# Reading a nanobody interface on ClpS, one mutation at a time

The surface that the binder covers is a patch of helix faces lined with tyrosine, alanine and acidic side chains, beside a short strand and the loop that follows it. It belongs to ClpS, the ATP-dependent Clp protease adaptor, here from a Bacteroidota bacterium. ClpS helps deliver certain proteins to the Clp protease for degradation. The binder is a nanobody, numbered sequentially along the chain shown. All structures and binding changes below are a computational model's predictions; none has been observed in an experiment.

Target, ClpS: MNADYINNPKMDEASSKRGGLNKFLILHNDDFHTFDYVVDALVEVCNHDSAQAEQCAYIAHYKGKCDIKKGRFDKLNVMKQELLEKELIVTIE
Starting nanobody: QVQLQESGGGLVQPGGSLRLSCAASGRTDNIYSMSWFRQAPGKEREFVATALWSSGSTFYADSVQGRFTVSRDNAKNTVYLQMNSLKPEDTAVYYCAIDLTGLFSASYDYWGQGTQVTVSS

A model of the two together, with the target as the first chain:
Amino acid sequence: MNADYINNPKMDEASSKRGGLNKFLILHNDDFHTFDYVVDALVEVCNHDSAQAEQCAYIAHYKGKCDIKKGRFDKLNVMKQELLEKELIVTIE
Amino acid sequence: QVQLQESGGGLVQPGGSLRLSCAASGRTDNIYSMSWFRQAPGKEREFVATALWSSGSTFYADSVQGRFTVSRDNAKNTVYLQMNSLKPEDTAVYYCAIDLTGLFSASYDYWGQGTQVTVSS
């Protein structure tokens, strides 16, 4: 464990510059939309099927939030901006 | 304007099964979903399961996934909860709730009186 970390500064720099760490696009509950609106938005923007979108919406409803997509930041940020235009509450974490 | 009547509770041994029913009456022409909640003594009421009225899709709390099955009969405005592999921690009053709005942050508009489920040797 420790010896490898100490003796490889190039490896450490390359590791710290690993772009594209997997992030999560998170849908948060809100007071303004219907379930059907939220489900339709997830189908359209995140390419979920209807059952997957319903599951995500209900998890967000009952638990306050749901991870709806995993991926690299730049791909998730496109989806995030589209969902924000639909006035959904979304974050990348 | 909506009345909910639960039935089917009782005393059962661990590993046993019970089937709960909840019939909705009154102004029920726009049911979005019906749900089951439970409350054990000294604990907060917790979500158990939901059935969506139009699609029949179902959702479960982690603690009951794989053991409980929620279903609905649209013609009778009735939701069911089949409870299998019952454990002592399932002991609670089980409440039926109805969502007539379909709002994402749904507040349950009407609740039943509850039915007791007791799981003990």

In the starting model, F104 in the binder's CDR3 reaches the target's L27, N29, D30, F35, V38, A57, A60 and H61. Beside it, the backbone of binder G102 pairs with that of target F35. From CDR2, binder F59 packs on target E54, Q55 and Y58, while in CDR1 binder Y32 sits against target F35 and D36. Each trial changes one binder residue in the running best, the design that later trials build on.

Trial 1. What happens when Y32F removes a hydroxyl from CDR1?
Result: Y32F is superior by the score and becomes the running best. Y32 packs on target F35 and hydrogen-bonds to D36; F32 keeps only the packing. Elsewhere, binder S35 and T50 lose hydrogen bonds to target Y62, and binder D62 loses its salt bridge with K63, while L52 gains packing on F35 and S55 a hydrogen bond to E54. A likely reason is that a purely nonpolar ring suits the neighboring phenylalanine.

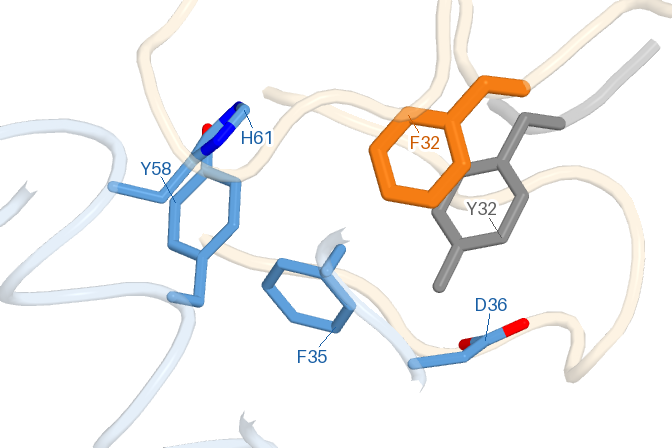
Close-up of Y32F with target residues F35, D36, Y58 and H61; the old side chain is gray, the new one orange and the target blue. In every panel, a dashed line is a polar contact in that particular model; the text counts only contacts that most of the models share.

Trial 2. Does S107R, a long positive side chain in CDR3, find a partner on this partly acidic surface?
Result: computed binding is essentially unchanged, and the running best stays as it was. Neither S107 nor R107 holds a steady contact with the target. The arginine's charge probably goes unused here.

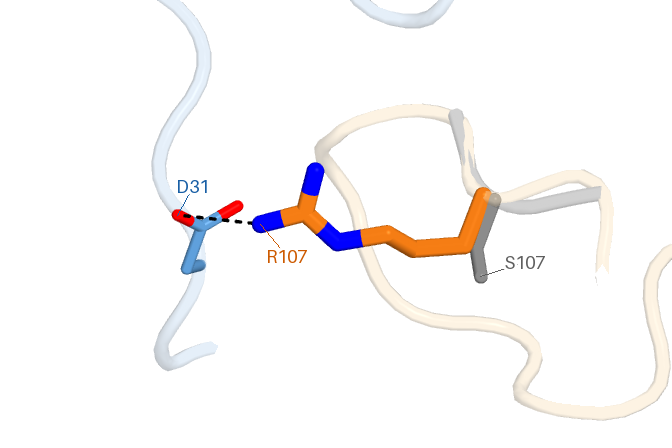
Close-up of S107R, with target residue D31.

Trial 3. Can F59M, a flexible nonpolar chain, stand in for an aromatic ring in CDR2?
Result: F59M is far inferior by the score and is not kept. F59 packs on target E54, Q55 and Y58. With M59 the model settles on no reliable placement, so there are no new contacts to compare. Methionine is nonpolar too, which suggests that the ring itself matters.

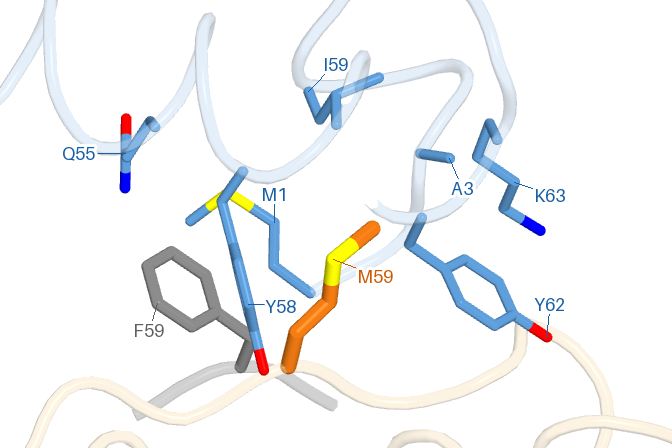
Close-up of F59M, with target residues M1, A3, Q55, Y58, I59, Y62 and K63.

Trial 4. How does CDR3 take G102A, the smallest side chain that can be added to a glycine?
Result: computed binding goes down sharply, and the mutation is dropped. G102 pairs backbone to backbone with target F35, while the A102 variant has no dependable predicted pose. Even one added methyl may be too much at this spot.

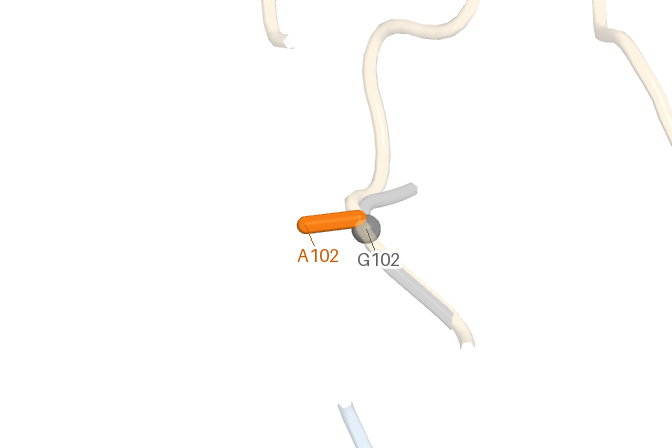
Close-up of G102A; no target residue is close enough to be drawn.

Trial 5. What does F104H do, trading a large nonpolar ring in CDR3 for a smaller, polar one?
Result: it is far inferior by the score, so the running best remains. F104 packs on target L27, N29, D30, F35, V38, A57, A60 and H61, and its backbone hydrogen-bonds with H33 and H61. The model cannot place the H104 variant with confidence. Histidine's polarity is a plausible cause, since much of this pocket is nonpolar.

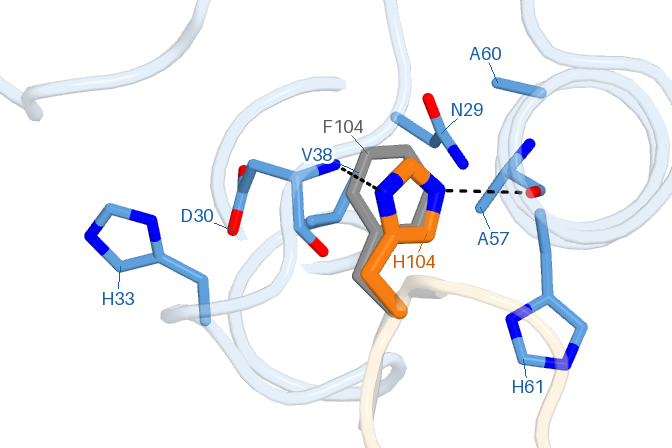
Close-up of F104H, with target residues N29, D30, H33, V38, A57, A60 and H61.

Trial 6. Next door, does L103Q matter when a nonpolar CDR3 side chain becomes a polar one?
Result: computed binding falls by a large margin, and L103 is retained. The contact listed for L103 is a hydrogen bond from its backbone to target H61, and the Q103 variant yields no trustworthy pose. Glutamine has a backbone too, so that contact alone does not explain the loss.

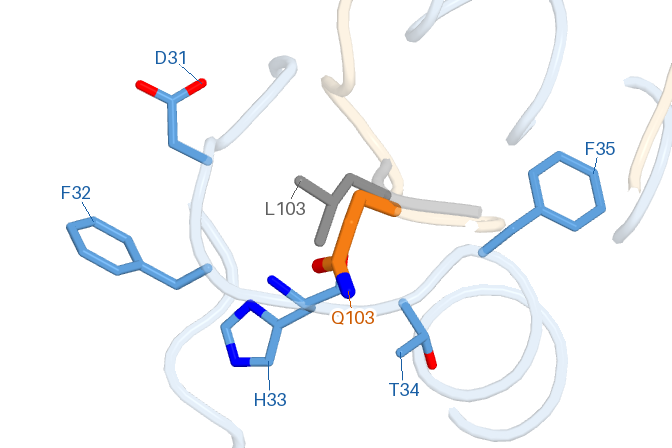
Close-up of L103Q, with target residues D31, F32, H33, T34 and F35.

Trial 7. What follows from A106P, which puts a rigid proline into CDR3?
Result: the score hardly moves, and the running best is unchanged. A106 packs on target H61 and pairs with it backbone to backbone. P106 keeps the packing but loses the pairing, as expected of a residue with no backbone N–H, and binder F104 no longer packs on D30. The retained packing may offset what is lost.

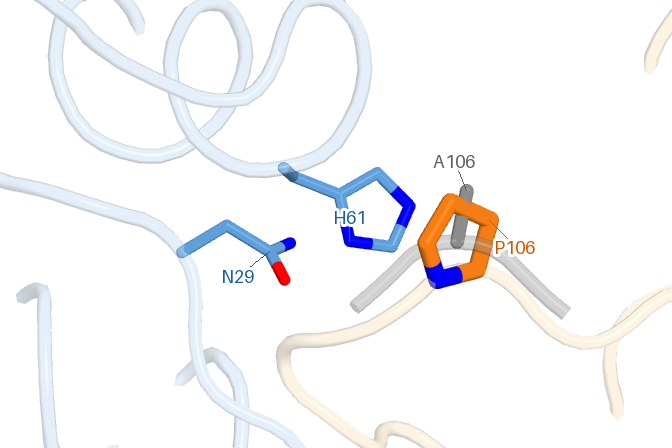
Close-up of A106P, with target residues N29 and H61.

Trial 8. And A106R, which brings length and positive charge to the same position?
Result: A106R is far inferior by the score and goes no further. R106 packs on target N29 and H61, and its side chain hydrogen-bonds to the backbone of Y62. It gives up A106's backbone pairing with H61, and binder S55 loses its hydrogen bond to E54. Because P106 also lacks the pairing at little cost, the arginine's bulk or charge is the likelier problem.

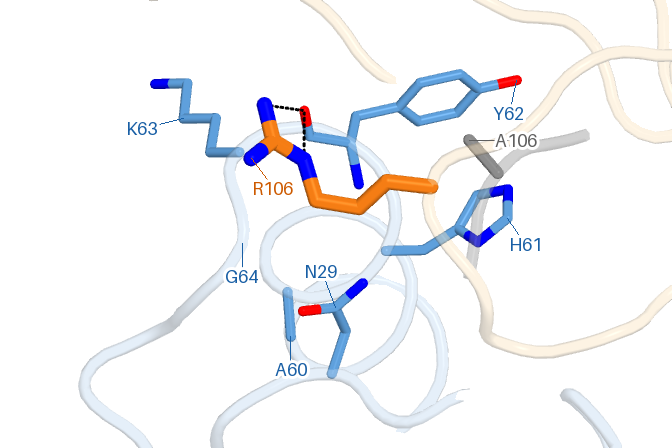
Close-up of A106R, with target residues N29, A60, H61, Y62, K63 and G64.

Trial 9. In CDR2, what does S55R do when it replaces a small polar side chain with a long positive one?
Result: computed binding goes up, and S55R joins the running best. S55 makes a hydrogen bond to target E54. R55 forms salt bridges with both D36 and E54 and also packs on V39 and E54. Opposite charges offer a simple explanation: two target acids face one positive binder residue.

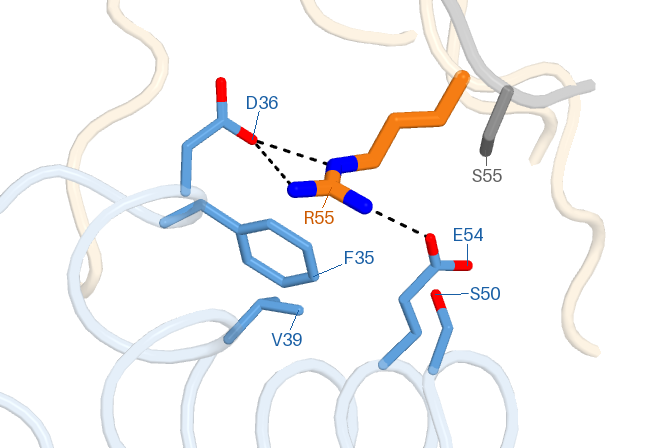
Close-up of S55R, with target residues F35, D36, V39, S50 and E54.

Trial 10. Is there room for D99Y, a large aromatic in place of a small acid in CDR3?
Result: it is far inferior by the score, and D99 stays. D99 makes only slight contact with target H61, and the Y99 variant has no pose worth trusting. So little contact cannot account for so large a drop; the added bulk is one possible cause.

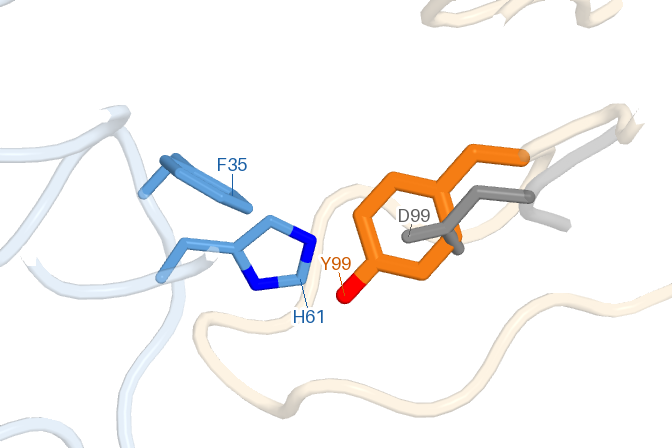
Close-up of D99Y, with target residues F35 and H61.

Trial 11. What if glycine 102 becomes a long nonpolar residue, G102M?
Result: computed binding drops heavily, and the glycine is kept. M102 still pairs backbone to backbone with target F35. Other binder residues even gain contacts: F32 with H61, D99 with H61 and S105 with N29, though R55 no longer packs on V39. With the pairing intact, the side chain itself seems to be the burden.

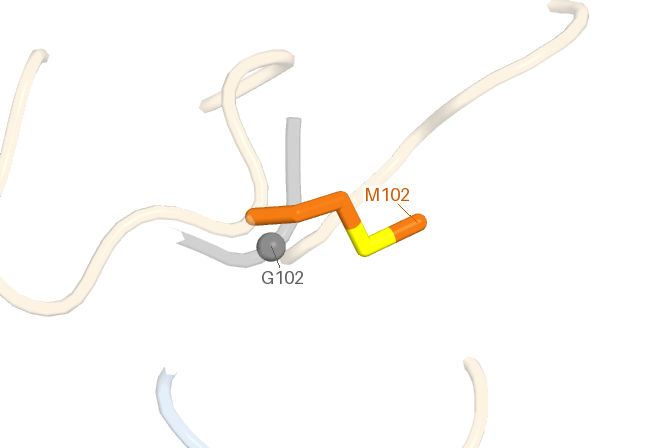
Close-up of G102M; no target residue is close enough to be drawn.

Trial 12. Does F104P, a compact nonpolar residue, satisfy the site that F104 fills?
Result: F104P is far inferior by the score, and the running best stands. F104 still packs on target L27, N29, D30, V38, A57, A60 and H61, with backbone hydrogen bonds to H33 and H61. For P104 the model gives no firm placement. Proline is nonpolar but much smaller and not aromatic, so nonpolar character alone is probably not enough.

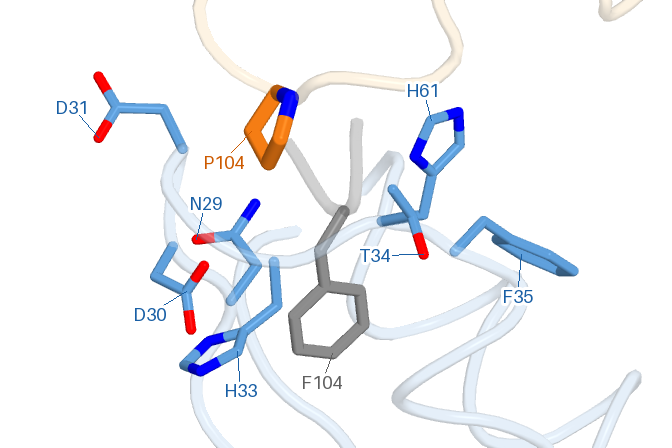
Close-up of F104P, the variant laid onto the earlier design's pose, with target residues N29, D30, D31, H33, T34, F35 and H61.

Trial 13. Would the small, neutral side chain of R55T serve as well as arginine in CDR2?
Result: computed binding goes down by a wide margin, and R55 is kept. R55's salt bridges with target D36 and E54 disappear, as does its packing on V39; T55 only grazes E54. Binder A106 also loses a backbone hydrogen bond to H61. The missing positive charge is the likeliest reason.

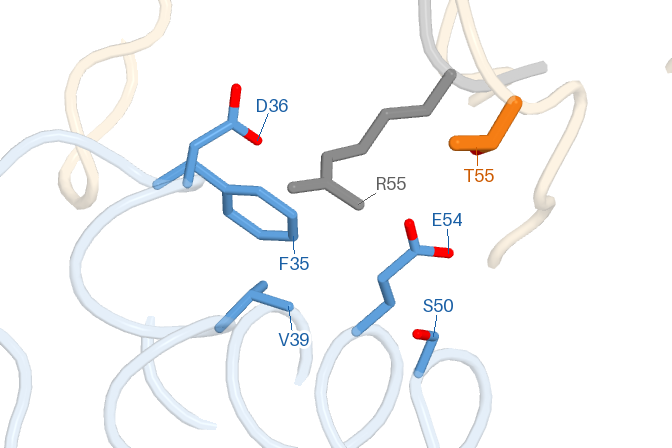
Close-up of R55T, with target residues F35, D36, V39, S50 and E54.

Trial 14. What does T50S change in CDR2, where the two side chains differ by one methyl?
Result: T50S is superior by the score and is carried forward. S50 keeps T50's packing on target Y58 and its hydrogen bond to the same residue, while binder L52 gains packing on Y58. The smaller side chain may let its surroundings settle better, though the contacts show only a modest change.

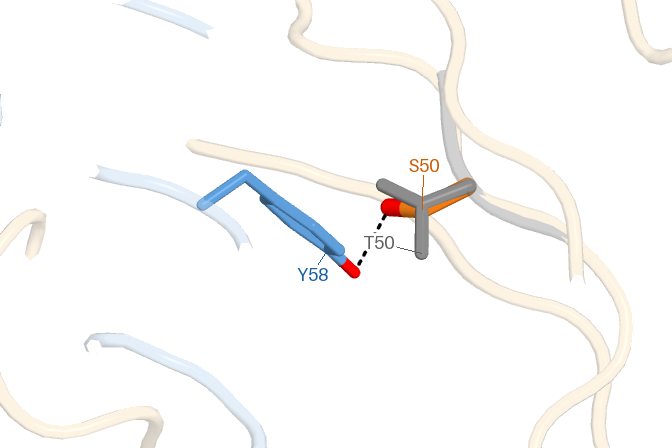
Close-up of T50S, with target residue Y58.

Trial 15. Can R55V hold the CDR2 site through nonpolar contact instead of charge?
Result: it is far inferior by the score and is set aside. Both salt bridges vanish, V55 barely meets target E54, and binder L103 stops packing on D31. A neutral, nonpolar side chain has little to offer two acids.

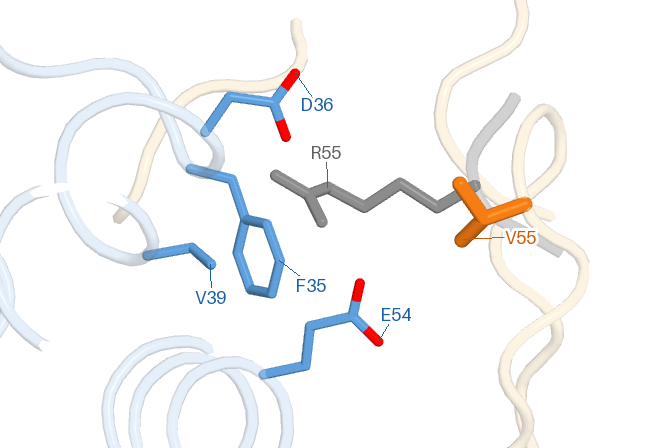
Close-up of R55V, with target residues F35, D36, V39 and E54.

Trial 16. And R55H, a shorter side chain that can carry a positive charge only part of the time?
Result: computed binding goes down, though less severely than with threonine or valine, and R55 remains. H55 keeps one hydrogen bond, to target D36, but loses the link to E54 and the packing on V39. A shorter, less reliably charged side chain fits this middling result.

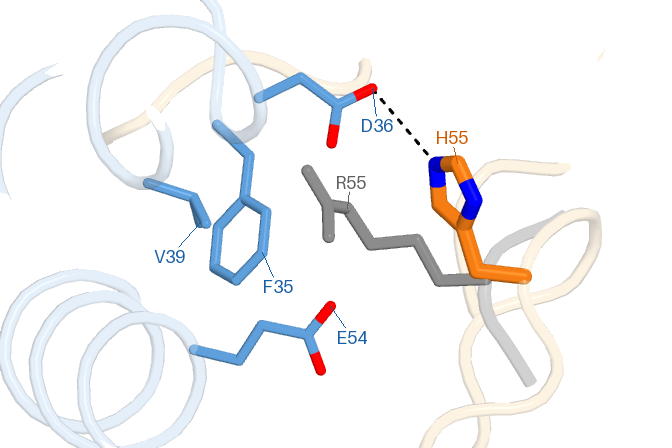
Close-up of R55H, with target residues F35, D36, V39 and E54.

Trial 17. Does F59I, a branched nonpolar residue, replace the CDR2 ring?
Result: F59I is far inferior by the score, and F59 is retained. I59 still packs on target Y58 but no longer on E54 or Q55. Binder S35 and Y108 gain hydrogen bonds to Y58, while L103 loses packing on D31. Isoleucine's smaller, non-aromatic side chain probably covers too little.

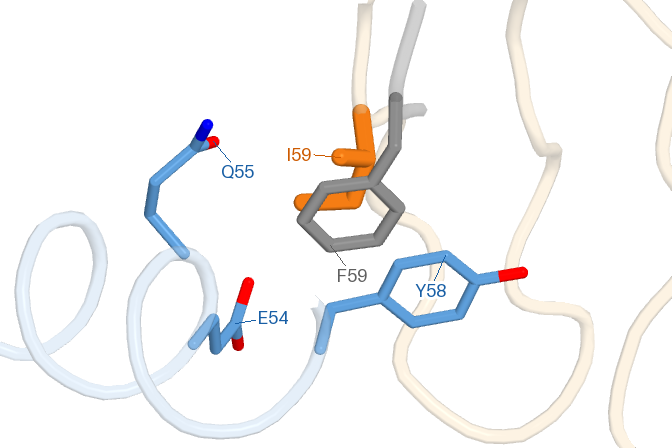
Close-up of F59I, with target residues E54, Q55 and Y58.

Trial 18. What comes of S35N, a slightly larger polar side chain in CDR1?
Result: computed binding goes up, and S35N enters the running best. S35 and N35 alike make only marginal contact with target Y58, so the contacts do not explain the gain.

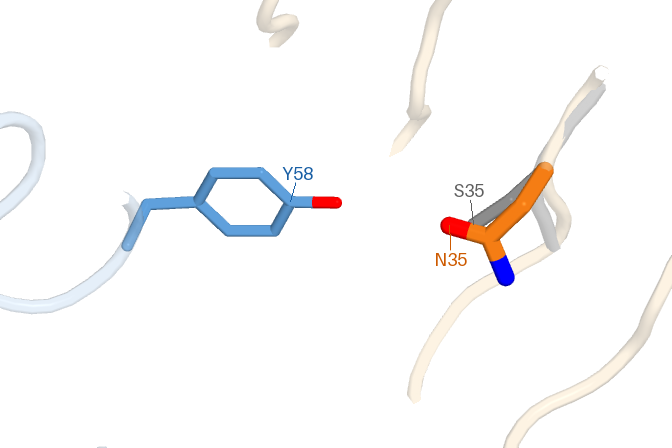
Close-up of S35N, with target residue Y58.

Trial 19. How does G102D fare, adding a negative charge at the CDR3 glycine?
Result: it is far inferior by the score, and the running best is unchanged. G102's backbone pairing with target F35 cannot be followed into the variant, for which no credible pose emerges. As with alanine and methionine, any side chain here appears costly.

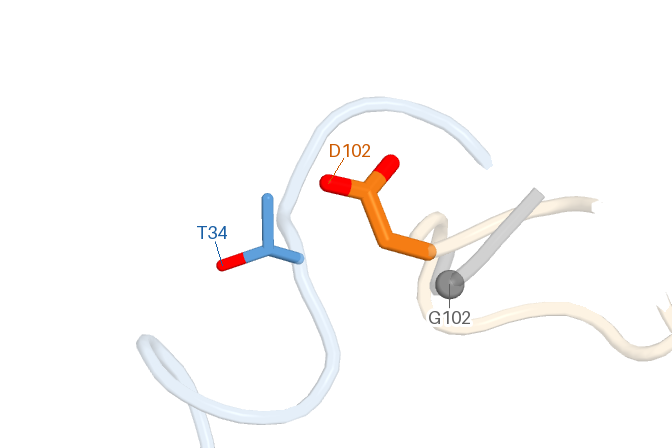
Close-up of G102D, with target residue T34.

The overall best design carries Y32F, S55R, T50S and S35N, and is far superior to the starting design by the score.

Final nanobody: QVQLQESGGGLVQPGGSLRLSCAASGRTDNIFSMNWFRQAPGKEREFVASALWSRGSTFYADSVQGRFTVSRDNAKNTVYLQMNSLKPEDTAVYYCAIDLTGLFSASYDYWGQGTQVTVSS

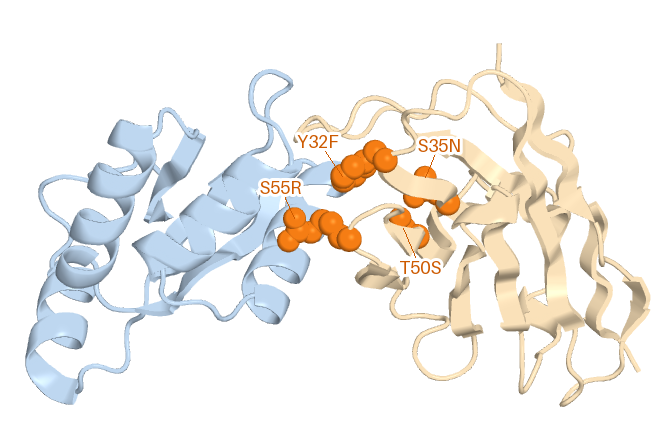
The whole final complex, with the target in pale blue, the binder in pale orange and the side chains that differ from the start as orange spheres.

What this target wants from a binder, as far as the predictions favor anything, is a large nonpolar ring at position 104, set among target L27, V38, A57 and A60; histidine and proline both fail there in the model. Position 102 favors glycine, since alanine, methionine and aspartate all cost heavily. Position 59 favors phenylalanine over methionine or isoleucine, against target E54, Q55 and Y58. Position 55 favors arginine facing D36 and E54, with histidine a weaker substitute and threonine and valine poor ones.

Smaller adjustments also help in the model: phenylalanine at 32 beside target F35, serine at 50 against Y58 and, for reasons the contacts leave open, asparagine at 35. Position 106 accepts alanine or proline but not arginine, and position 107 seems indifferent to the one change tried. Single trials advise against glutamine at 103 and tyrosine at 99. The predictions favor placing positive charge where target acids can meet it, and avoiding added bulk or polarity in the tightly packed part of CDR3.